# Substitution by substitution: a minibinder for RsmD

The target was the 16S rRNA (guanine(966)-N(2))-methyltransferase RsmD from Aerococcaceae.

Target sequence: MRVVAGKYGSRPLKAVPGQNTRPTTDKIKESIFNLLGSRCQSGIVLDLYGGTGGLAIEAVSRGMDHAVICEKHRAAIATIKHNIEMTKETERFTLLAGDNYASLKKYQTAHPTVIFDLILIDPPYKREKIVEDIKWLGQHGFINQDTTIMCETDNETTLPETINQWTKYREKQYGLTLIHLYEWEDEVE

Starting minibinder, 66 residues: QPEFLDPWFREIFEMLRPYLLQMPADDQALVEQTMRTGQFDELSDEDQDRFWDLMDELYDAHEAAQ

The predicted pose of the binder on its target:
């Protein structure tokens, strides 16, 4: 696997021992960020299920200013650190070790006004709780009307058209993988 | 023993091997075979959880010895 495009393009990424069966392929990564387009040109990205760090590193490679990456497994954390070091821009990344909700609450204490401009949610498919994750992020003040949310699922998972004020504006299938993009639904005059 | 399919997994395994050798034989086999073959998804849910727990314990042991 590798960084597909942007300033880190073509750089190899180390895998994690115990990675899921369907890691995001280079082709799926390319498609995700093409669908995101201008929504990945600036601001802060949150990667809620870091894995290798590949999605977060791709986001920064393509224009995001900073990435916050959550990961709880020690082998995955070590792999993310290695992959970030290869960018030679480690200051653009914050790795939050431990439970993602707990580590985000701690991060918020140090950064009380933080709002993420892009959310990446690529959980283990059999244990996904994406609707709960989006609600939790909203309830705790991490996202607002300018935030874009990208979710990756298997092709058997159905996500709602609307989660609170967040409305799916794009869904795209790539074989056994579905990509879901959500944005805030503005009030109609 | 089969070769490691991923050289990065070999680096991790060799770093953790001194601590792994102190574990029960079934735990040693789970970690070694999984890291050599990369066949994590073919494990039961229970063995996947056990693999992550063992890897966390091995990393903790390694850091304590530094």
């Amino acid at each position: 696997m590798r960084v597909v495009a942007g300033k880190y393009g073509s750089r190899p990424l180390k895998a994690v021992p115990g990675q899921n069966t369907r890691p995001t392929t280079d082709k799926i990564k390319e498609s995700i960020f093409n669908l995101l387009g201008s929504r990945c040109q600036s601001g802060i990205v949150l990667d809620l299920y870091g894995g290798t760090g590949g999605l977060a590193i791709e986001a920064v490679s393509r224009g995001m200013d900073h990435a916050v990456i959550c990961e709880k497994h020690r082998a995955a954390i070590a792999t993310i650190k290695h992959n970030i070091e290869m960018t030679k821009e480690t200051e653009r990344f914050t790795l939050l070790a431990g439970d993602n909700y707990a580590s985000l609450k701690k991060y918020q204490t140090a950064h009380p006004t933080v709002i993420f401009d892009l959310i990446l949610i690529d959980p283990p498919y059999k244990r996904e709780k994406i609707v709960e994750d989006i609600k939790w992020l909203g309830q705790h003040g991490f996202i607002n009307q300018d935030t874009t949310i990208m979710c990756e699922t298997d092709n058997e998972t159905t996500l709602p058209e609307t989660i609170n004020q967040w409305t799916k504006y794009r869904e795209k299938q790539y074989g056994l993988t579905l990509i879901h993009l959500y944005e805030w639904e503005d009030e109609v005059e | 023993q089969p070769e490691f399919l991923d050289p990065w997994f070999r680096e991790i395994f060799e770093m953790l091997r001194p601590y792994l050798l102190q574990m029960p034989a079934d735990d040693q086999a789970l970690v070694e075979q999984t890291m050599r073959t990369g066949q994590f998804d073919e494990l039961s849910d229970e063995d996947q959880d056990r693999f992550w727990d063992l890897m966390d314990e091995l990393y903790d042991a390694h850091e304590a010895a530094q």

All structures and outcomes described here came from computed predictions, and none was measured.

## 1. W8F + Y59F

When W8F + Y59F was introduced into the starting design, predicted binding improved. In the binder's first helix, Trp8 had touched target Lys14 and His82 and hydrogen-bonded to the Ala15 backbone. Phe8 gave up that bond but added target Pro17 and Thr79. In the binder's third helix, Phe59 lay against target Arg74, Ala75 and Ala78, as tyrosine had.

Less polar rings may have suited these surfaces, although neither substitution was tested alone. The variant became the reference, the best design so far and the base for further substitutions.

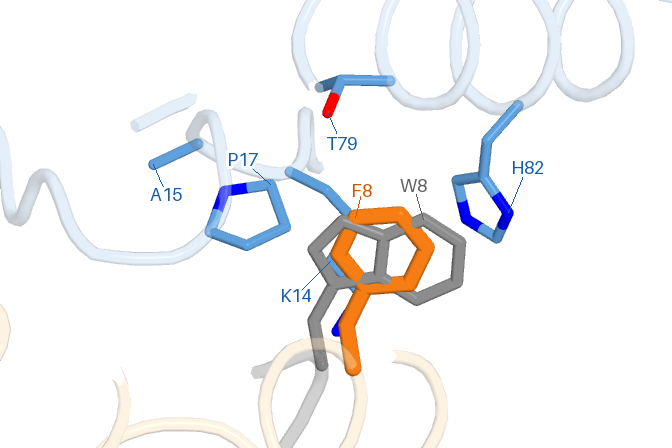
W8F beside target Lys14, Ala15, Pro17, Thr79 and His82, with the old side chain gray, the new one orange and target residues blue. Throughout, dashed lines are the polar contacts of just the one model drawn; the discussion ignores those that don't recur across predictions.

## 2. D6Y + G38N

The D6Y + G38N variant was predicted to bind far less tightly than the reference. Both positions lay in binder loops. Tyr6 lost the salt bridge from Asp6 to target Lys14. Asn38 touched target Gln19 and Asn20 but lacked the backbone-to-backbone hydrogen bond that Gly38 had made with Asn20. Glycine allows unusual backbone shapes, which this loop may have needed.

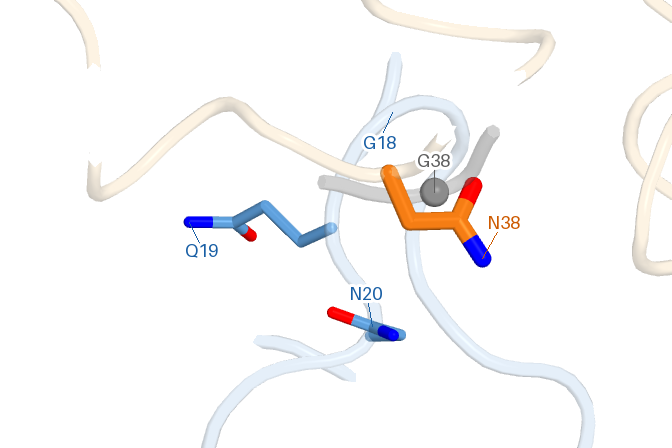
G38N with target Gly18, Gln19 and Asn20.

## 3. W52Q

What W52Q did to modelled binding was weaken it sharply. Trp52, in the binder's third helix, had rested against target Val16, Gln19 and His73. Gln52 kept the His73 contact and hydrogen-bonded to the target's Gly18 backbone, while binder Gln39 lost its own backbone bond to Gly18. Glutamine may have disturbed the pairing between the binder and target loops.

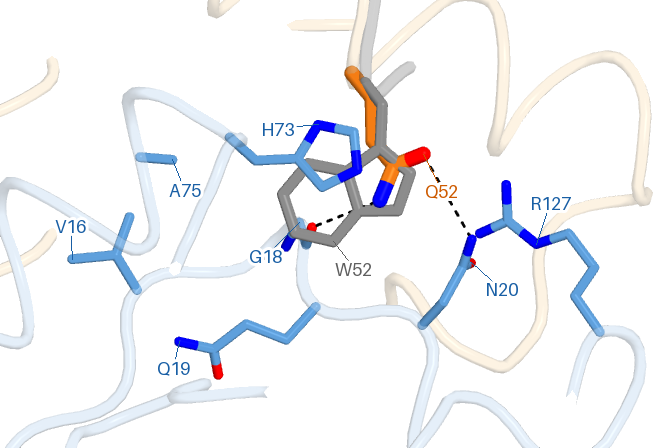
W52Q among target Val16, Gly18, Gln19, Asn20, His73, Ala75 and Arg127.

## 4. F8K + E63Q

With F8K + E63Q in place, computed binding was far weaker than for the reference. The binder could no longer be placed reliably, so its new contacts were unknown. The substitutions removed the ring that had met target Lys14, Pro17, Thr79 and His82, along with a third-helix charge that had paired with target Arg74. A lysine facing the target's Lys14 may also have been repelled.

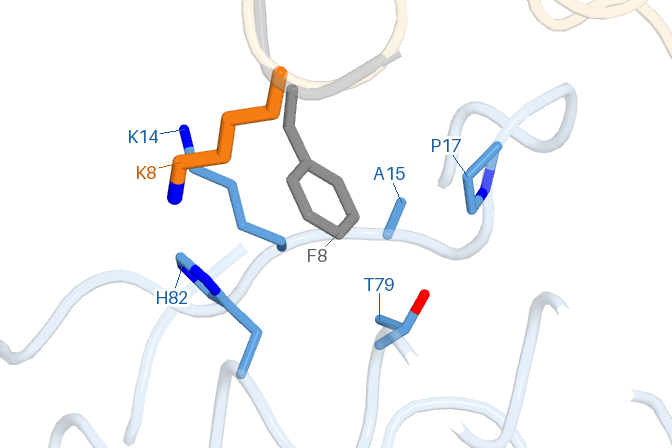
F8K laid onto the earlier design's pose, with target Lys14, Ala15, Pro17, Thr79 and His82.

## 5. D60A

D60A left the binder about as potent as the reference in predicted binding. Asp60, in its third helix, had formed a salt bridge with target Arg74, whereas Ala60 simply touched that residue. The bridge from binder Asp6 to target Lys14 also disappeared. Neither charge pair seemed essential, perhaps because water competes well for charged groups. The reference kept Asp60.

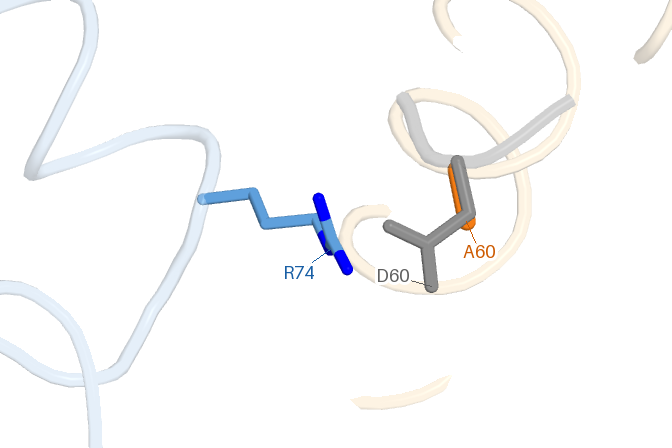
D60A next to target Arg74.

## 6. F8S + D60W

Carrying F8S + D60W, the binder was expected to attach far less firmly. Ser8 exchanged the ring's contacts for a hydrogen bond to the target's Ala15 backbone, and Trp60 leaned on target Arg74 with no salt bridge. The binder shifted, and new contacts, including a bridge from its Glu11 to target Lys14, did not compensate. Since position 60 had tolerated alanine, the missing ring was the likelier cause, though tryptophan's bulk could have contributed.

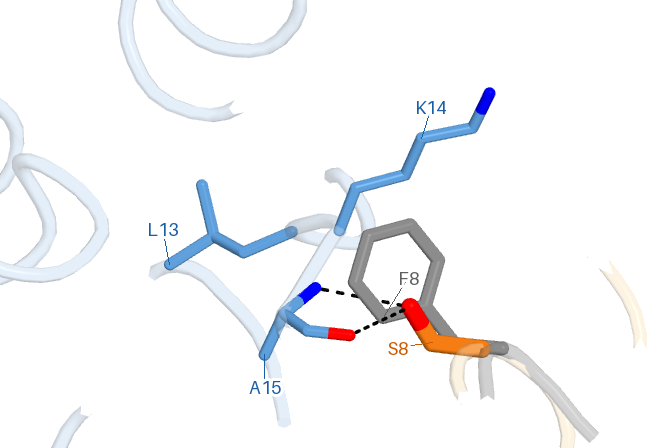
F8S with the old binder laid onto the new pose, beside target Leu13, Lys14 and Ala15.

## 7. L5R

When L5R was introduced into the reference, predicted binding held steady. Leu5, in the binder's opening loop, had sat against target Asn20, which Arg5 only grazed. Swapping a hydrophobic side chain for a charged one with so little effect suggested that this contact mattered little. The substitution was not kept.

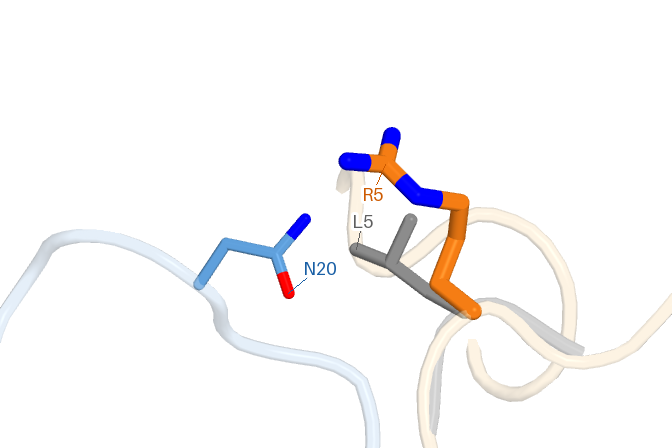
L5R near target Asn20.

## 8. W52S + M55H

The W52S + M55H variant was modelled as binding far less tightly than the reference. In the binder's third helix, Trp52 had covered target Val16, Gln19 and His73, and Met55 had touched target Ala75. No dependable arrangement of the complex emerged. Making neighboring helical turns more polar together may have removed too much hydrophobic surface, but the separate effects were unknown.

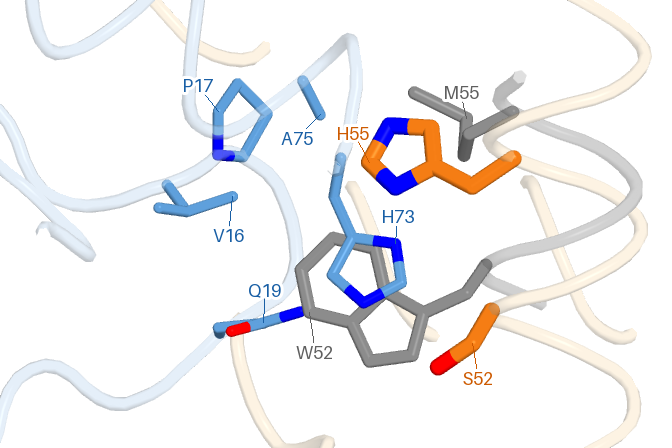
W52S + M55H with target Val16, Pro17, Gln19, His73 and Ala75.

## 9. M35S + G38Q

The predicted effect of M35S + G38Q was to weaken binding greatly. Met35, in the binder's second helix, had brushed target Pro17 and Gly18, and Ser35 brushed only Gly18. Gln38 touched target Asn20 and bonded to the Gln19 backbone, but glycine's backbone bond to Asn20 was gone. That loss echoed variant 2 and again pointed toward glycine, although both variants carried a second substitution.

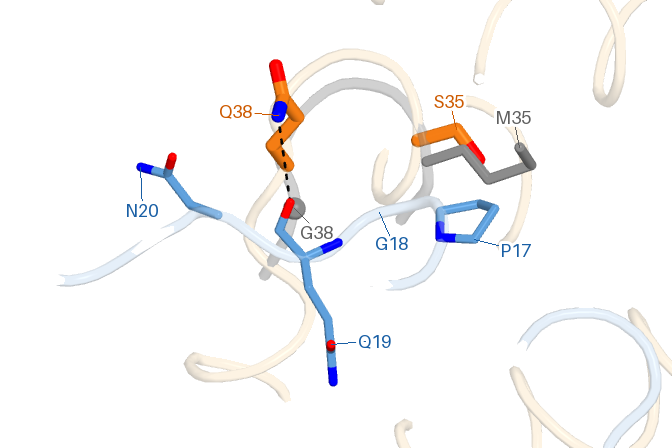
M35S + G38Q beside target Pro17, Gly18, Gln19 and Asn20.

## 10. F8N + D45K

With F8N + D45K in place, expected binding was much weaker than for the reference. The binder's position became too uncertain to read contacts from. Asn8 removed the ring from the patch around target Pro17 and His82, and Lys45 reversed a third-helix charge that had paired with target Lys126. Lost packing, charge repulsion or both could have been responsible.

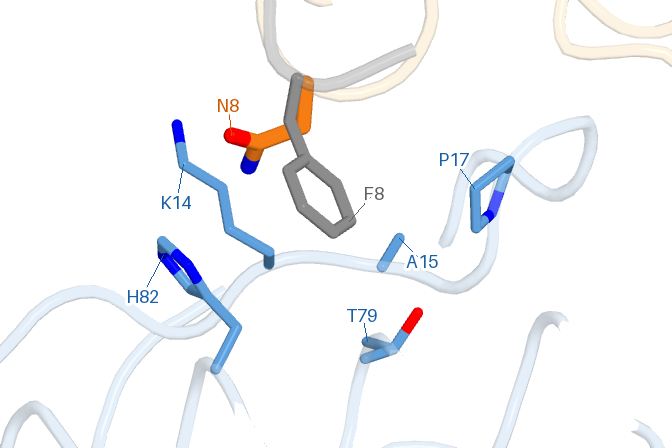
F8N laid onto the earlier design's pose, with target Lys14, Ala15, Pro17, Thr79 and His82.

## 11. F40W

F40W rendered the binder far less potent than the reference in computed binding. Its loop residue Phe40 had nestled against target Gln19 while making a backbone-to-backbone hydrogen bond with target Gly18. With Trp40, the prediction gave no trustworthy placement. The larger ring may not have fitted where the two backbones came so close.

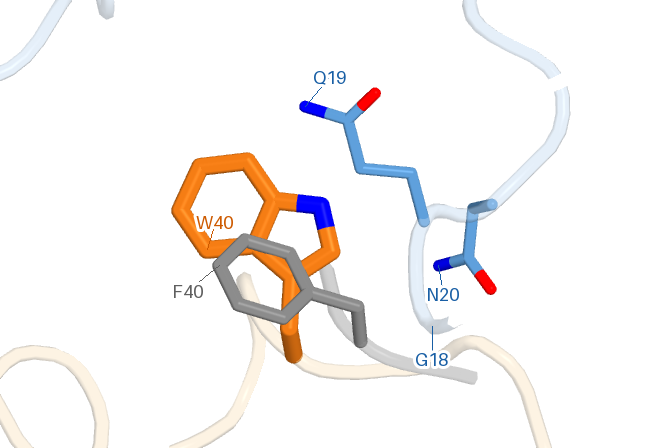
F40W with target Gly18, Gln19 and Asn20.

## 12. F8W + F9Y

Carrying F8W + F9Y, the binder was predicted to attach more firmly. The restored Trp8 kept phenylalanine's contacts, reached target Ala78 and hydrogen-bonded to target His82. Next to it in the first helix, Phe9 had spread along target Ala15 through Gln19. Tyr9 settled on Ala15 and Pro17 and bonded to the Ala15 backbone.

Both new rings carried a hydrogen-bond donor, which plausibly helped, though neither could be credited alone. This variant became the reference, with Phe59 retained.

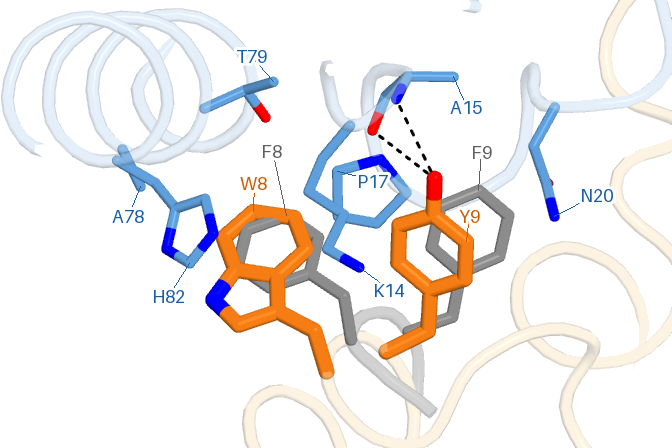
F8W + F9Y among target Lys14, Ala15, Pro17, Asn20, Ala78, Thr79 and His82.

## 13. W52N

When W52N was introduced into the new reference, modelled binding stayed about level. Asn52 touched target His73 but gave up Val16 and Gln19, and binder Trp8 lost its hydrogen bond to target His82. The contacts did not explain why these losses cost so little. The contrast with W52Q might have reflected asparagine's shorter reach or the changed residues at binder positions 8 and 9. Trp52 stayed in the reference.

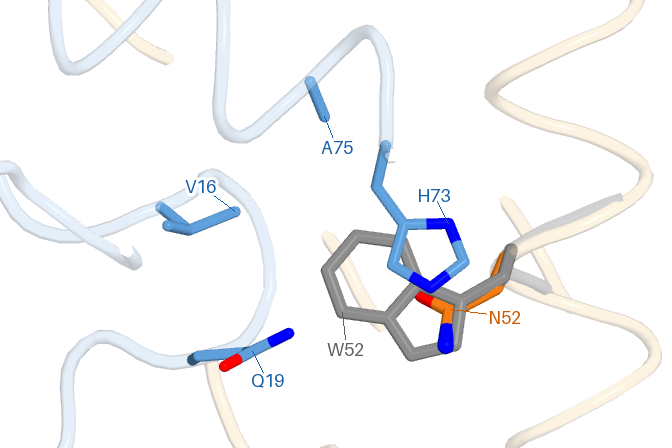
W52N with target Val16, Gln19, His73 and Ala75.

## 14. F59L

The F59L variant was computed to bind far less tightly than the reference. The binder's Phe59 had spanned Arg74, Ala75 and Ala78 on a target helix, and Leu59 no longer reached Ala78. Hydrophobic character alone was apparently insufficient. Alanines leave a shallow surface, which a broad ring may cover better than a shorter, branched side chain.

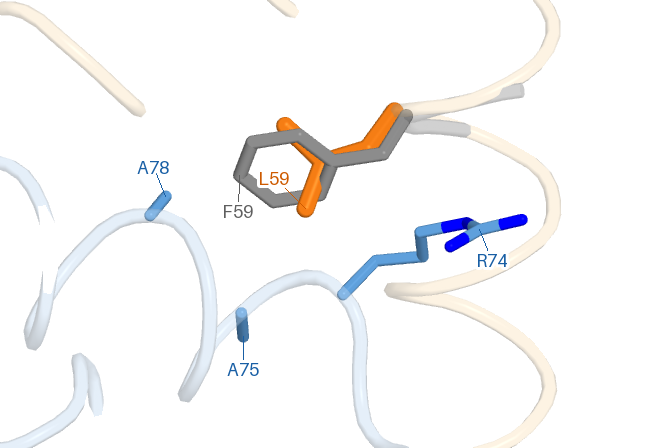
F59L against target Arg74, Ala75 and Ala78.

## 15. M35L + H62Y

What M35L + H62Y did to predicted binding was weaken it severely. Leu35 made fuller contact with target Pro17 than methionine had, while position 62, in the binder's third helix, had no consistent contact before or after. Binder Trp8 switched its hydrogen bond from target His82 to Thr79, and binder Asp6 let go of target Lys14. Similar losses had been tolerated before, so the size of the drop remained unexplained.

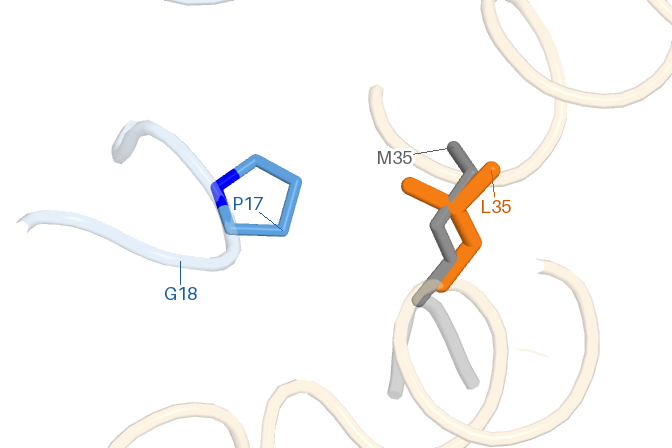
M35L beside target Pro17 and Gly18.

## 16. T34Q

With T34Q in place, modelled binding was weaker than for the reference. Thr34, in the binder's second helix, had rested on target Gly18. Gln34 hydrogen-bonded to that residue's backbone, while binder Phe40 lost its backbone bond there. As with W52Q, a new glutamine bond to Gly18 may have come at the expense of a more useful pairing between the main chains.

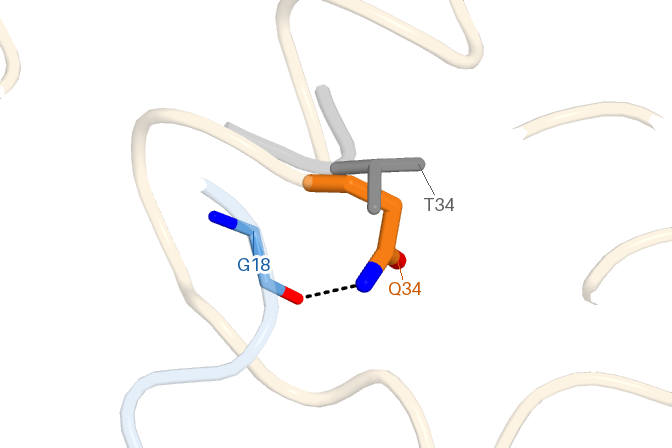
T34Q next to target Gly18.

## 17. L5H

L5H left the binder's expected binding potency about equal to that of the reference. Leu5 had only skimmed target Asn20 in this design, and His5 made no lasting contact. Together with L5R, this suggested a permissive position at the edge of the interface. Leu5 was retained.

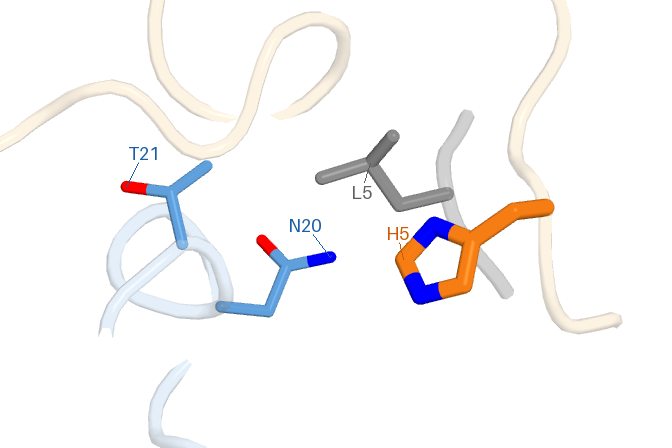
L5H near target Asn20 and Thr21.

## 18. F51Y

Carrying F51Y, the binder was predicted to attach more firmly than the reference. Phe51, in its third helix, had made only glancing contact with target Pro17. Tyr51 hydrogen-bonded to the Pro17 backbone, and binder Gly38 gained a backbone bond to target Thr21. The added hydroxyl probably reached an available carbonyl without disturbing the loop pairing. The substitution was kept.

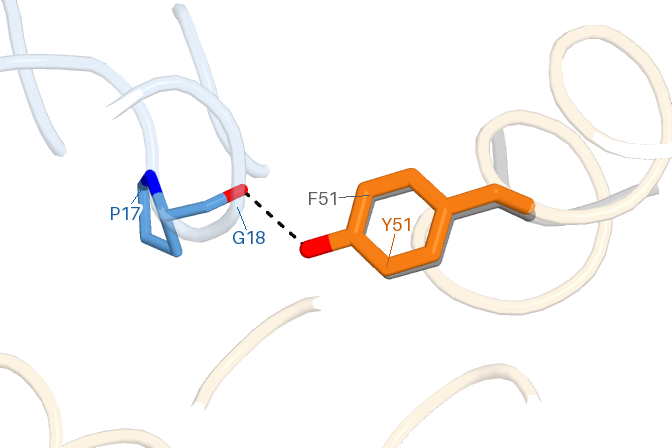
F51Y with target Pro17 and Gly18.

## What this target wants from a binder

The best design was variant 18, which differed from the start by F9Y + F51Y + Y59F, position 8 having returned to tryptophan. Its predicted binding was far better than that of the starting design, and its interface was modelled with confidence.

Final sequence: QPEFLDPWYREIFEMLRPYLLQMPADDQALVEQTMRTGQFDELSDEDQDRYWDLMDELFDAHEAAQ

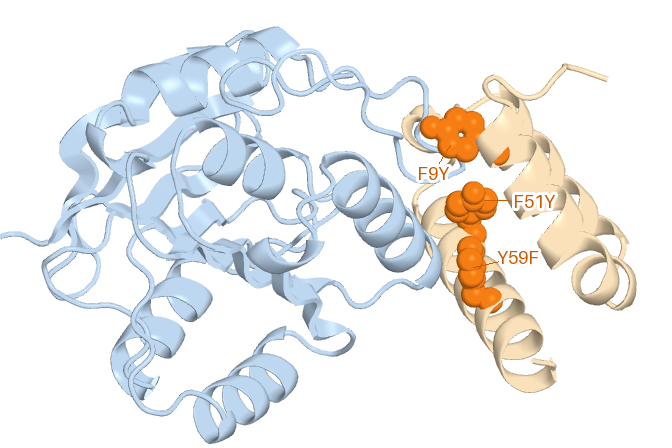
The whole final complex, with the target pale blue, the binder pale orange and side chains that differ from the start as orange spheres.

The predictions favored aromatic side chains against the target's Lys14 to Thr21 loop and its Arg74 to His82 helix. Binder position 8 accepted tryptophan or phenylalanine, while every variant with a non-aromatic residue there fared badly, always alongside another substitution. At binder position 59, phenylalanine did much better than leucine. Tyrosines at binder positions 9 and 51 supplied hydrogen bonds to the target backbone at Ala15 and Pro17, though only Tyr51 was tested alone.

They also favored preserving the binder's Gly38, Gln39 and Phe40 loop, whose backbone paired with target Gly18, Asn20 and Thr21. Variants that replaced Gly38, enlarged Phe40 or put glutamine at binder position 34 or 52 all lost predicted affinity, making these changes ones to avoid. Binder Trp52 offered broad contact, although asparagine was tolerated there in a later reference.

Acidic binder residues Asp45, Asp49 and Asp60 met target Lys126, Arg127 and Arg74, respectively, and binder Asp56 bonded to target His73 and Arg74. Of these, only Asp60 was changed alone, and alanine served about as well. That position and binder position 5 appeared to leave room for variation, provided the aromatic contacts and backbone pairing stayed intact.